Nanobody variants against a DUF4160 domain-containing protein

The surface this nanobody covers on its target, a DUF4160 domain-containing protein, is made of strand segments, neighbouring loops and a little helix. It mixes charged side chains with hydrophobic ones and exposed backbone.

Target sequence: MPIVSEFYGIKILMYWNDHMPSHFHAEYGDHKILVDIVNGSVLKGIFPSKQLKLVLAWCEIHKDELIRNWEAAKEHQNIQKINPLI

Starting nanobody: QWQLVESGGGLVQAGGSLRLSCTASGFTISTFLVGWYRQTAGNEREWVAFIYVDGSTDYADSVKGRFTISRDNAKNTVYLQMNSLKPEDTAVYYCAASEPGSIDVSWGQGTPVTVSS

Backbone model:
Amino acid sequence: MPIVSEFYGIKILMYWNDHMPSHFHAEYGDHKILVDIVNGSVLKGIFPSKQLKLVLAWCEIHKDELIRNWEAAKEHQNIQKINPLI
Amino acid sequence: QWQLVESGGGLVQAGGSLRLSCTASGFTISTFLVGWYRQTAGNEREWVAFIYVDGSTDYADSVKGRFTISRDNAKNTVYLQMNSLKPEDTAVYYCAASEPGSIDVSWGQGTPVTVSS
Repeated sequence: MPIVSEFYGIKILMYWNDHMPSHFHAEYGDHKILVDIVNGSVLKGIFPSKQLKLVLAWCEIHKDELIRNWEAAKEHQNIQKINPLI
Repeated sequence: QWQLVESGGGLVQAGGSLRLSCTASGFTISTFLVGWYRQTAGNEREWVAFIYVDGSTDYADSVKGRFTISRDNAKNTVYLQMNSLKPEDTAVYYCAASEPGSIDVSWGQGTPVTVSS
């Protein structure tokens, strides 16, 4: 289960073999969400607003890298780490 | 199946108080992460507060100090005590529950709250 980035107690994960629109997972404590990469919106789950804003800002900054990782994961290739939100 | 039913909404003057209830049936609410959200027309749902399985709580900045989330395990109910209400608190309030570490969320039907100036 590849962790792609981690910042402020938030883990970003990308799973290959997914059948949904391009997305990533974010975890914070007991919270877990799926985020639509292209739209920058929550597909499933619930998150506190501060941490959600951090995730969505990070998503916007790294959208091209996230899309590249999604395509690599779909083709069963290695995905790359992405810089954390500073 | 699993159901959440909100109640306690209504019309209140600014500065007033309301207590919302979220009662679960079909599951034990104390084993879930439970939250309150609110929504105004044309906008996305806004997070208000969470209560965790261990009883710890977290609040949105806009309500901190005015709202209190609590749980009564005997009644299988989570409450939102809303004090010092402002017109900007006007919304439909929704209860949401999720098992820890799950992306699946059960939502209630919502209870409308109107705060008049």

Numbering is sequential along each chain, rather than by an antibody scheme. The nanobody's three binding loops, CDR1 to CDR3, and part of its framework meet two target stretches, Asp30 to Leu34 and Lys44 to Ser49. Each variant makes two replacements in the parent sequence, the best nanobody so far. All structures and binding effects here are inferred by computation, not observed.

Q: Two CDR3 positions change, Ser98 to Leu and Ile103 to Val. Ser98 grazes target Ile46, while Ile103 lies against target Lys32, Ile33, Leu34 and Lys44 and shares a backbone hydrogen bond with Gly45. What happens?

A: The variant is a far poorer predicted binder, with no reliable placement on the target. Leucine may crowd the loop, but the two effects cannot be separated.

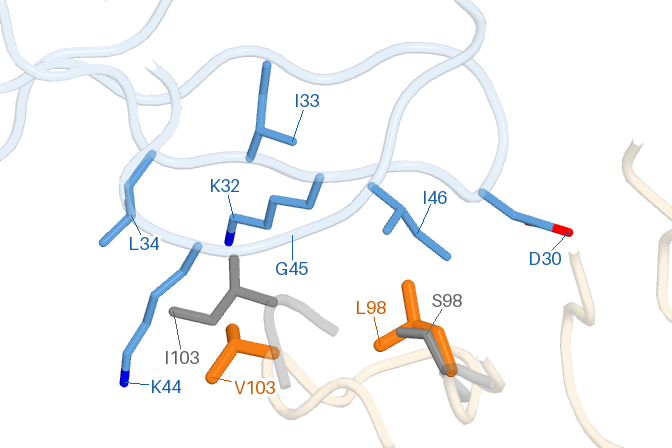
Ser98 to Leu and Ile103 to Val are laid onto the parent's pose, with old side chains gray, new ones orange and target residues, including Leu34 and Ile46, blue. Throughout, dashed lines are the polar contacts of just the one model drawn; the discussion ignores those that don't recur across predictions.

Q: Phe50 in CDR2 contacts target His31, Ile46, Phe47 and Pro48. What comes of Phe50 to Leu, together with Ile103 to Met beside the target's strands?

A: A poorer predicted binder results, and its position is uncertain. Both replacements are hydrophobic, so shape probably matters too.

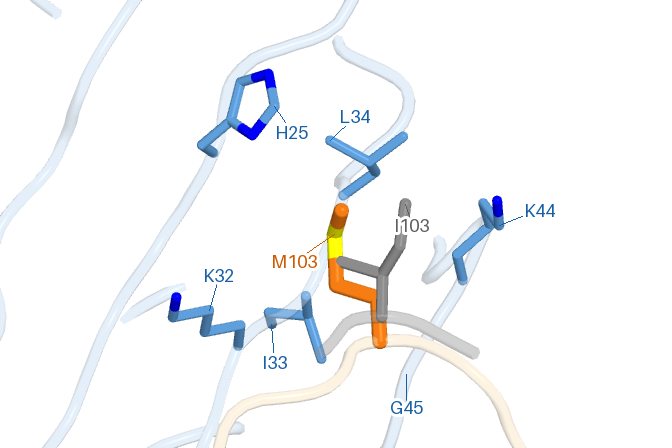
Ile103 to Met is shown with target Lys32, Ile33, Leu34 and Lys44.

Q: In CDR3, Pro100 rests on target Asp30, and Val105 on target Gly45 and Ile46. How do Pro100 to His and Val105 to His fare?

A: They make a much poorer predicted binder, whose contacts cannot be trusted. A polar ring may suit target Ile46 less well than valine does.

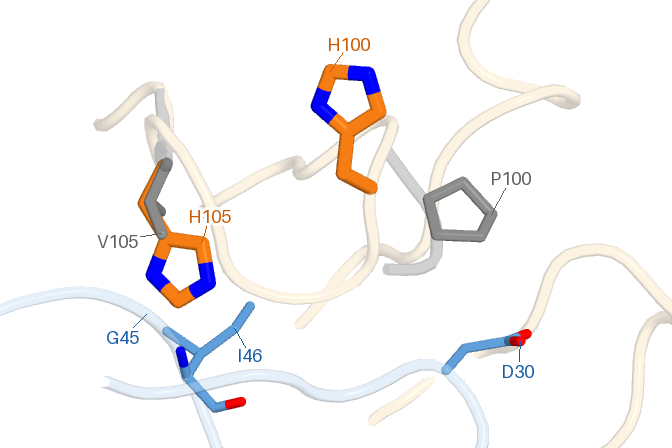
Pro100 to His and Val105 to His are overlaid on the parent's pose near target Asp30, Gly45 and Ile46.

Q: What about Leu33 to Ile, where CDR1 touches target His31, with Pro100 to Lys beside target Asp30?

A: This is a better predicted binder and becomes the parent sequence. The nanobody's Ile33 reaches both Asp30 and His31, while Lys100 keeps the Asp30 contact. The added contact or lysine's positive charge could help, although no salt bridge to Asp30 appears.

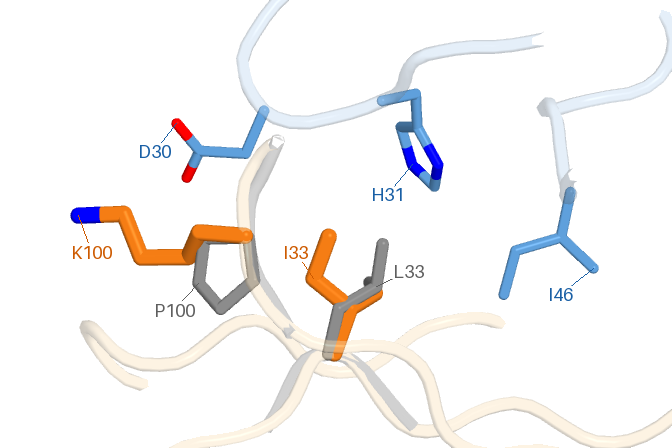
Leu33 to Ile and Pro100 to Lys appear with target Asp30 and His31.

Q: Phe50 spans both target stretches, and Ile103 meets target Ile33 and Leu34. What follows from Phe50 to Gln and Ile103 to Asp?

A: The outcome is a far poorer predicted binder that finds no clear seat. Polar groups probably cover these hydrophobic spots badly, even with target lysines near the aspartate.

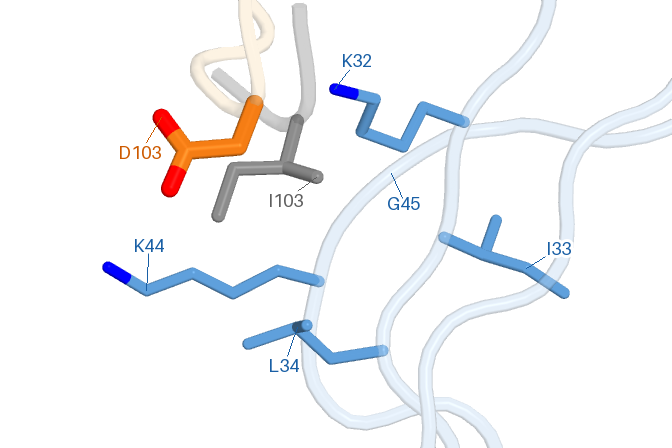
Ile103 to Asp is placed on the parent's pose among target Lys32, Leu34 and Lys44.

Q: Gly101 in CDR3 makes a backbone hydrogen bond with target Asp30. What if Gly101 to Glu accompanies Phe50 to Met, next to target Phe47?

A: The pair yields a much poorer predicted binder, with unresolved contacts. Methionine lacks the flat ring, and glutamate may restrict the loop or repel Asp30.

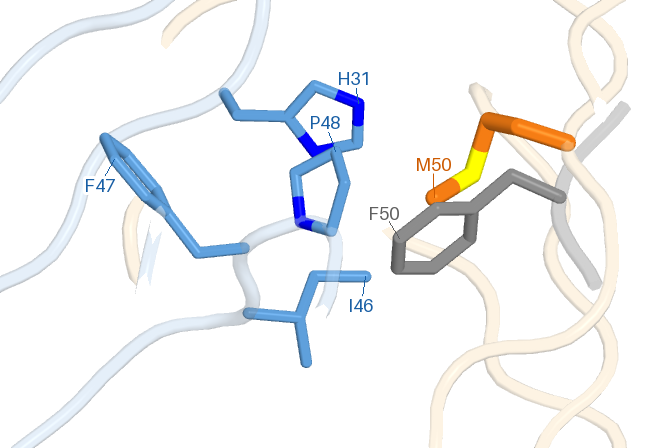
Phe50 to Met is drawn with target His31, Ile46, Phe47 and Pro48.

Q: Tyr52 in CDR2 leans on target His31 and hydrogen-bonds to it, while Ser98 now sits against target Ile46. What do Tyr52 to Leu and Ser98 to Met do?

A: They give a far poorer predicted binder that cannot be placed reliably. Leucine's side chain cannot form that hydrogen bond, and methionine may need too much room.

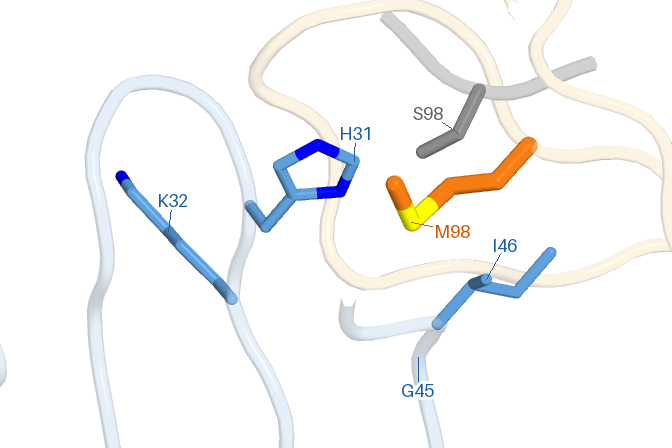
Ser98 to Met appears near target His31, Gly45 and Ile46.

Q: How does the nanobody respond to Phe50 to Trp, against target Pro48, and Ile103 to Gln, against target Leu34?

A: It becomes a much poorer predicted binder, of uncertain orientation. Tryptophan may be too large despite being aromatic, and glutamine too polar.

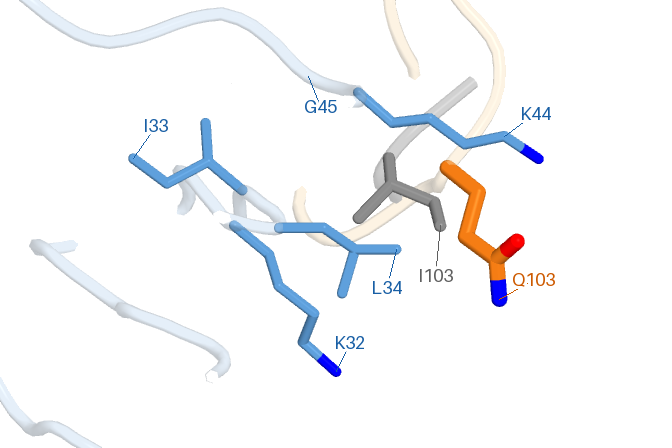
Ile103 to Gln is superimposed on the parent's pose beside target Lys32, Leu34 and Lys44.

Q: Ser98 touches target Ile46, and Gly101 bonds to the backbone of target Asp30. What is the effect of Ser98 to Lys with Gly101 to Tyr?

A: A far poorer predicted binder emerges, without a dependable arrangement. Two small residues become large ones, which CDR3 may be unable to accommodate.

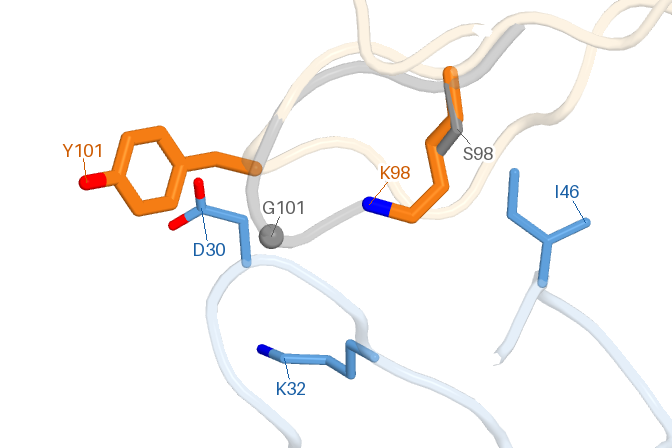
Ser98 to Lys and Gly101 to Tyr are set on the parent's pose by target Asp30, Lys32 and Ile46.

Q: Val34 in CDR1 has no lasting target contact, whereas Lys100 meets target Asp30. Where do Val34 to Ile and Lys100 to Pro lead?

A: They lead to a poorer predicted binder. Ile34 also lacks steady contact and Pro100 still touches Asp30, so the contacts do not explain the drop. Lost charge is one possibility.

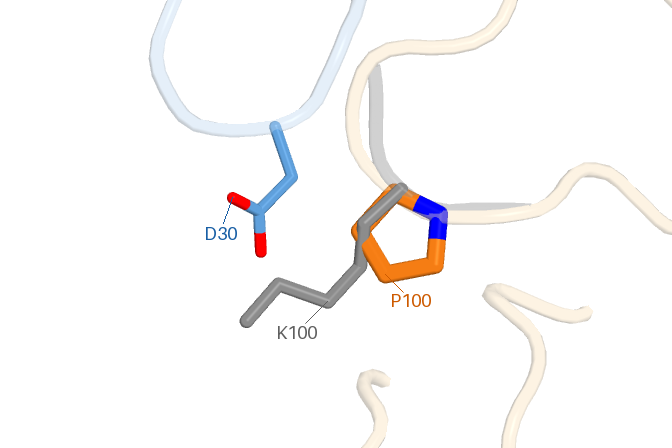
Lys100 to Pro is shown beside target Asp30.

Q: And if Lys100 to Pro, at target Asp30, is paired with Ser98 to Leu, at target Ile46?

A: This variant is a far poorer predicted binder and has no convincing fit. Other designs with Pro100 keep a defined interface, so suspicion falls on Leu98, though it is not tested alone.

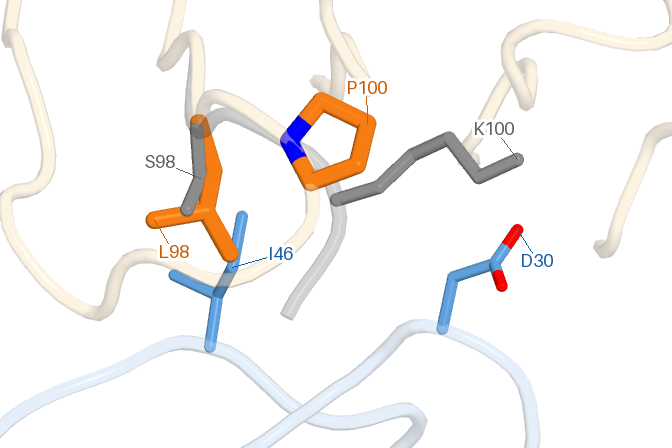
Ser98 to Leu and Lys100 to Pro are laid over the parent's pose with target Asp30 and Ile46.

Q: Ser102 in CDR3 brushes target Lys32, and Phe50 covers target Ile46 through Pro48. What results from Phe50 to Asp and Ser102 to Asp?

A: The result is a much poorer predicted binder, with no trustworthy contacts. Putting a charge on the hydrophobic loop probably costs more than any attraction to Lys32 returns.

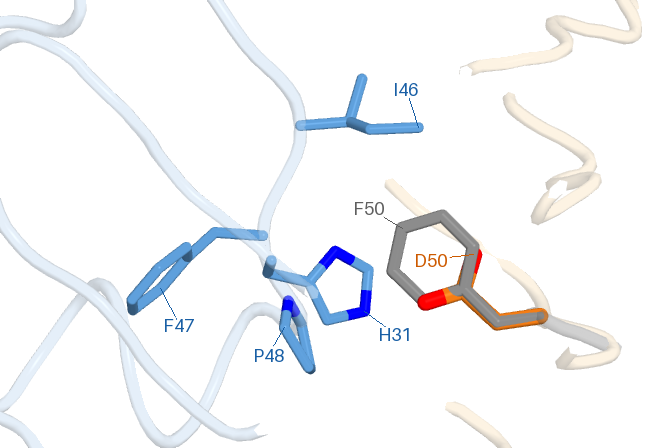
Phe50 to Asp is overlaid on the parent's pose against target His31, Ile46, Phe47 and Pro48.

Q: What of Lys100 to Arg, which contacts target Asp30, and Ser102 to Ala, at the fringe of target Lys32?

A: Mild as they look, they produce a far poorer predicted binder with no settled position. Positive charge at 100 is evidently not sufficient; arginine's shape or the missing serine hydroxyl may matter.

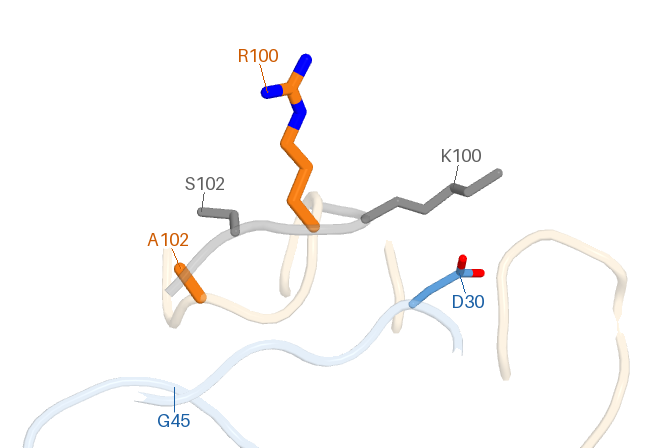
Lys100 to Arg and Ser102 to Ala are drawn on the parent's pose with target Asp30 and Gly45.

Q: Asp54 in CDR2 makes no persistent target contact, while Ile103 lies across the target's strands. How do Asp54 to Ser and Ile103 to Val compare with the parent?

A: This variant is a far better predicted binder, and both replacements enter the parent sequence. Val103 keeps isoleucine's partners, including the backbone bond to target Gly45, and Ser54 gains none, so the contacts leave the gain unexplained. Valine may fit more neatly, or removing a negative charge may help. Valine's earlier loss came alongside Leu98, in a different parent.

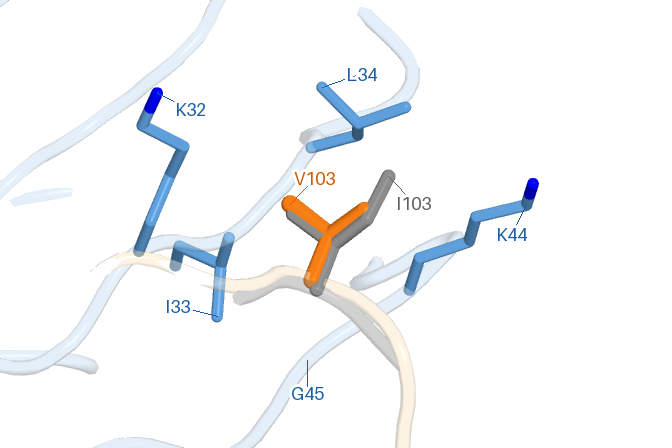
Ile103 to Val is shown among target Lys32, Ile33, Leu34, Lys44 and Gly45.

Q: With Lys100 against target Asp30 and Ser102 skimming target Lys32, what do Lys100 to Asp and Ser102 to Asp bring?

A: They bring a much poorer predicted binder, whose placement is unclear. The added negative charges may repel Asp30.

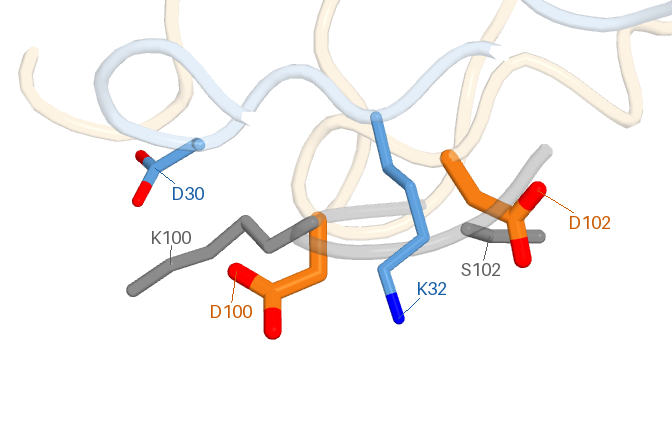
Lys100 to Asp and Ser102 to Asp are placed on the parent's pose near target Asp30 and Lys32.

Q: The nanobody's Ile33 and Phe50 both touch target His31. What happens with Ile33 to Thr and Phe50 to Ile?

A: A far poorer predicted binder comes out, lacking a well-defined interface. Both side chains shrink, which may leave the area around His31 loosely covered.

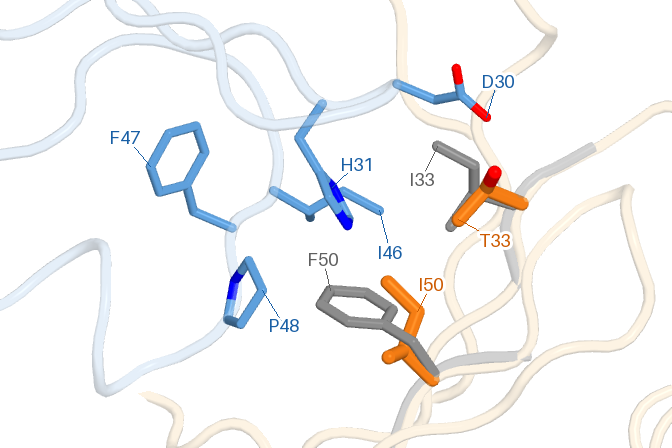
Ile33 to Thr and Phe50 to Ile are superimposed on the parent's pose by target Asp30, His31 and Phe47.

Q: What about Ile33 to Ser, at target Asp30 and His31, with Val103 to Thr, on the target's strands?

A: Together they make a much poorer predicted binder that cannot be positioned with confidence. Threonine resembles valine in shape, but both replacements trade hydrocarbon for a hydroxyl, probably weakening the packing.

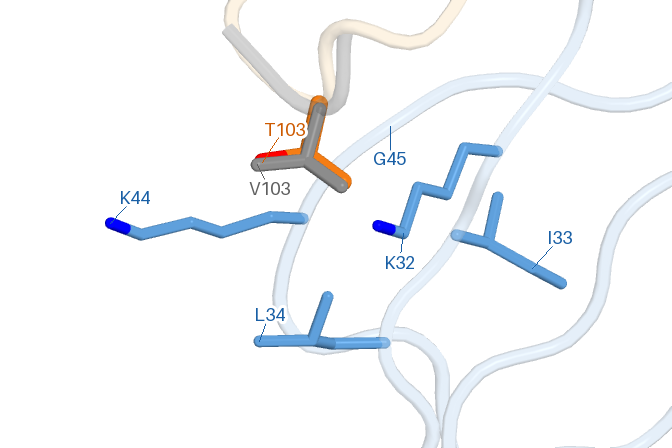
Val103 to Thr appears with target Lys32, Ile33, Leu34 and Lys44.

Q: Phe50 adjoins target Phe47 and Pro48, and Lys100 adjoins target Asp30. How do Phe50 to Met and Lys100 to Tyr turn out?

A: The variant is a far poorer predicted binder, with uncertain contacts. Losing the ring at 50, the charge at 100, or both could be responsible.

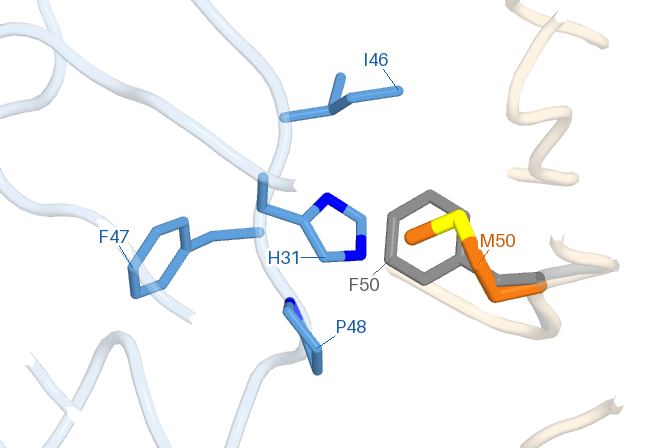
Phe50 to Met is set on the parent's pose beside target His31, Ile46, Phe47 and Pro48.

Q: What follows from Ser98 to Arg, against target Ile46, and Gly101 to Ala, at the backbone bond to target Asp30?

A: This is a much poorer predicted binder, with no reliable geometry. Arginine may be too bulky, and even a methyl group could disturb a turn that relies on glycine.

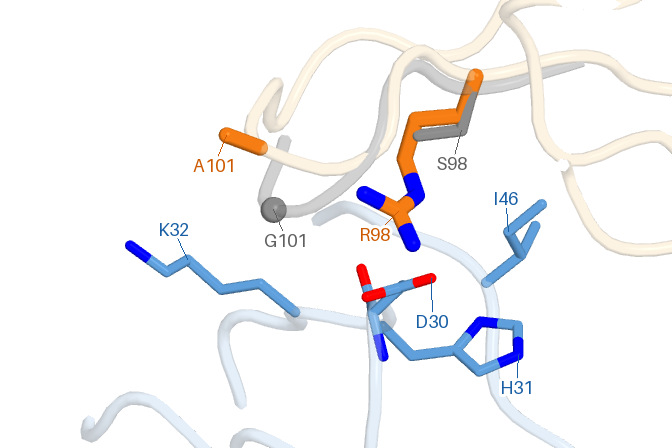
Ser98 to Arg and Gly101 to Ala are laid onto the parent's pose near target Asp30, Lys32 and Ile46.

The best design overall: QWQLVESGGGLVQAGGSLRLSCTASGFTISTFIVGWYRQTAGNEREWVAFIYVSGSTDYADSVKGRFTISRDNAKNTVYLQMNSLKPEDTAVYYCAASEKGSVDVSWGQGTPVTVSS

It carries Leu33 to Ile, Asp54 to Ser, Pro100 to Lys and Ile103 to Val. It is a far better predicted binder than the start, and its interface is modelled with moderate confidence.

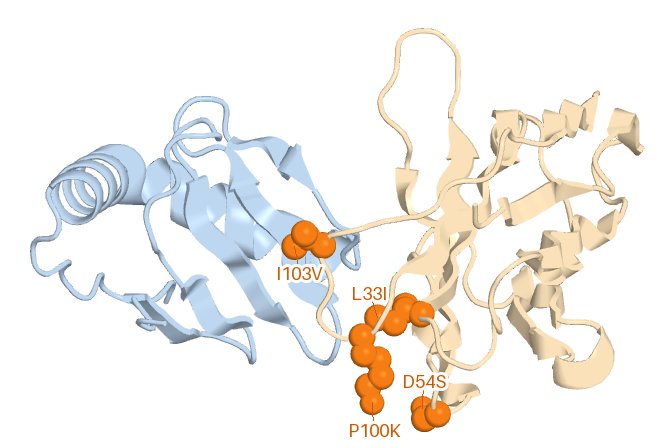
The final complex shows the target in pale blue and the nanobody in pale orange, with side chains that differ from the start as orange spheres.

The predictions favor a binder that covers the target's Ile46 to Pro48 loop with aromatic and hydrophobic side chains. Phe50 spans this loop, Tyr37, Val105 and Trp107 meet target Ile46, and Trp47 meets target Pro48 and Ser49. Around target Asp30 and His31, the favored set is isoleucine at 33, a hydrogen-bonding tyrosine at 52 and lysine at 100. CDR3 does best with serines at 98 and 102, glycine at 101 and a compact, branched hydrophobic residue at 103, with backbone bonds to target Asp30 and Gly45. Ser54 accompanies these without steady contact.

Because replacements come in pairs, advice on any single position is an inference. The predictions argue against replacing Phe50 or Gly101, enlarging Ser98, putting polar side chains at nanobody positions 33 or 103, and adding negative charge to CDR3 near target Asp30.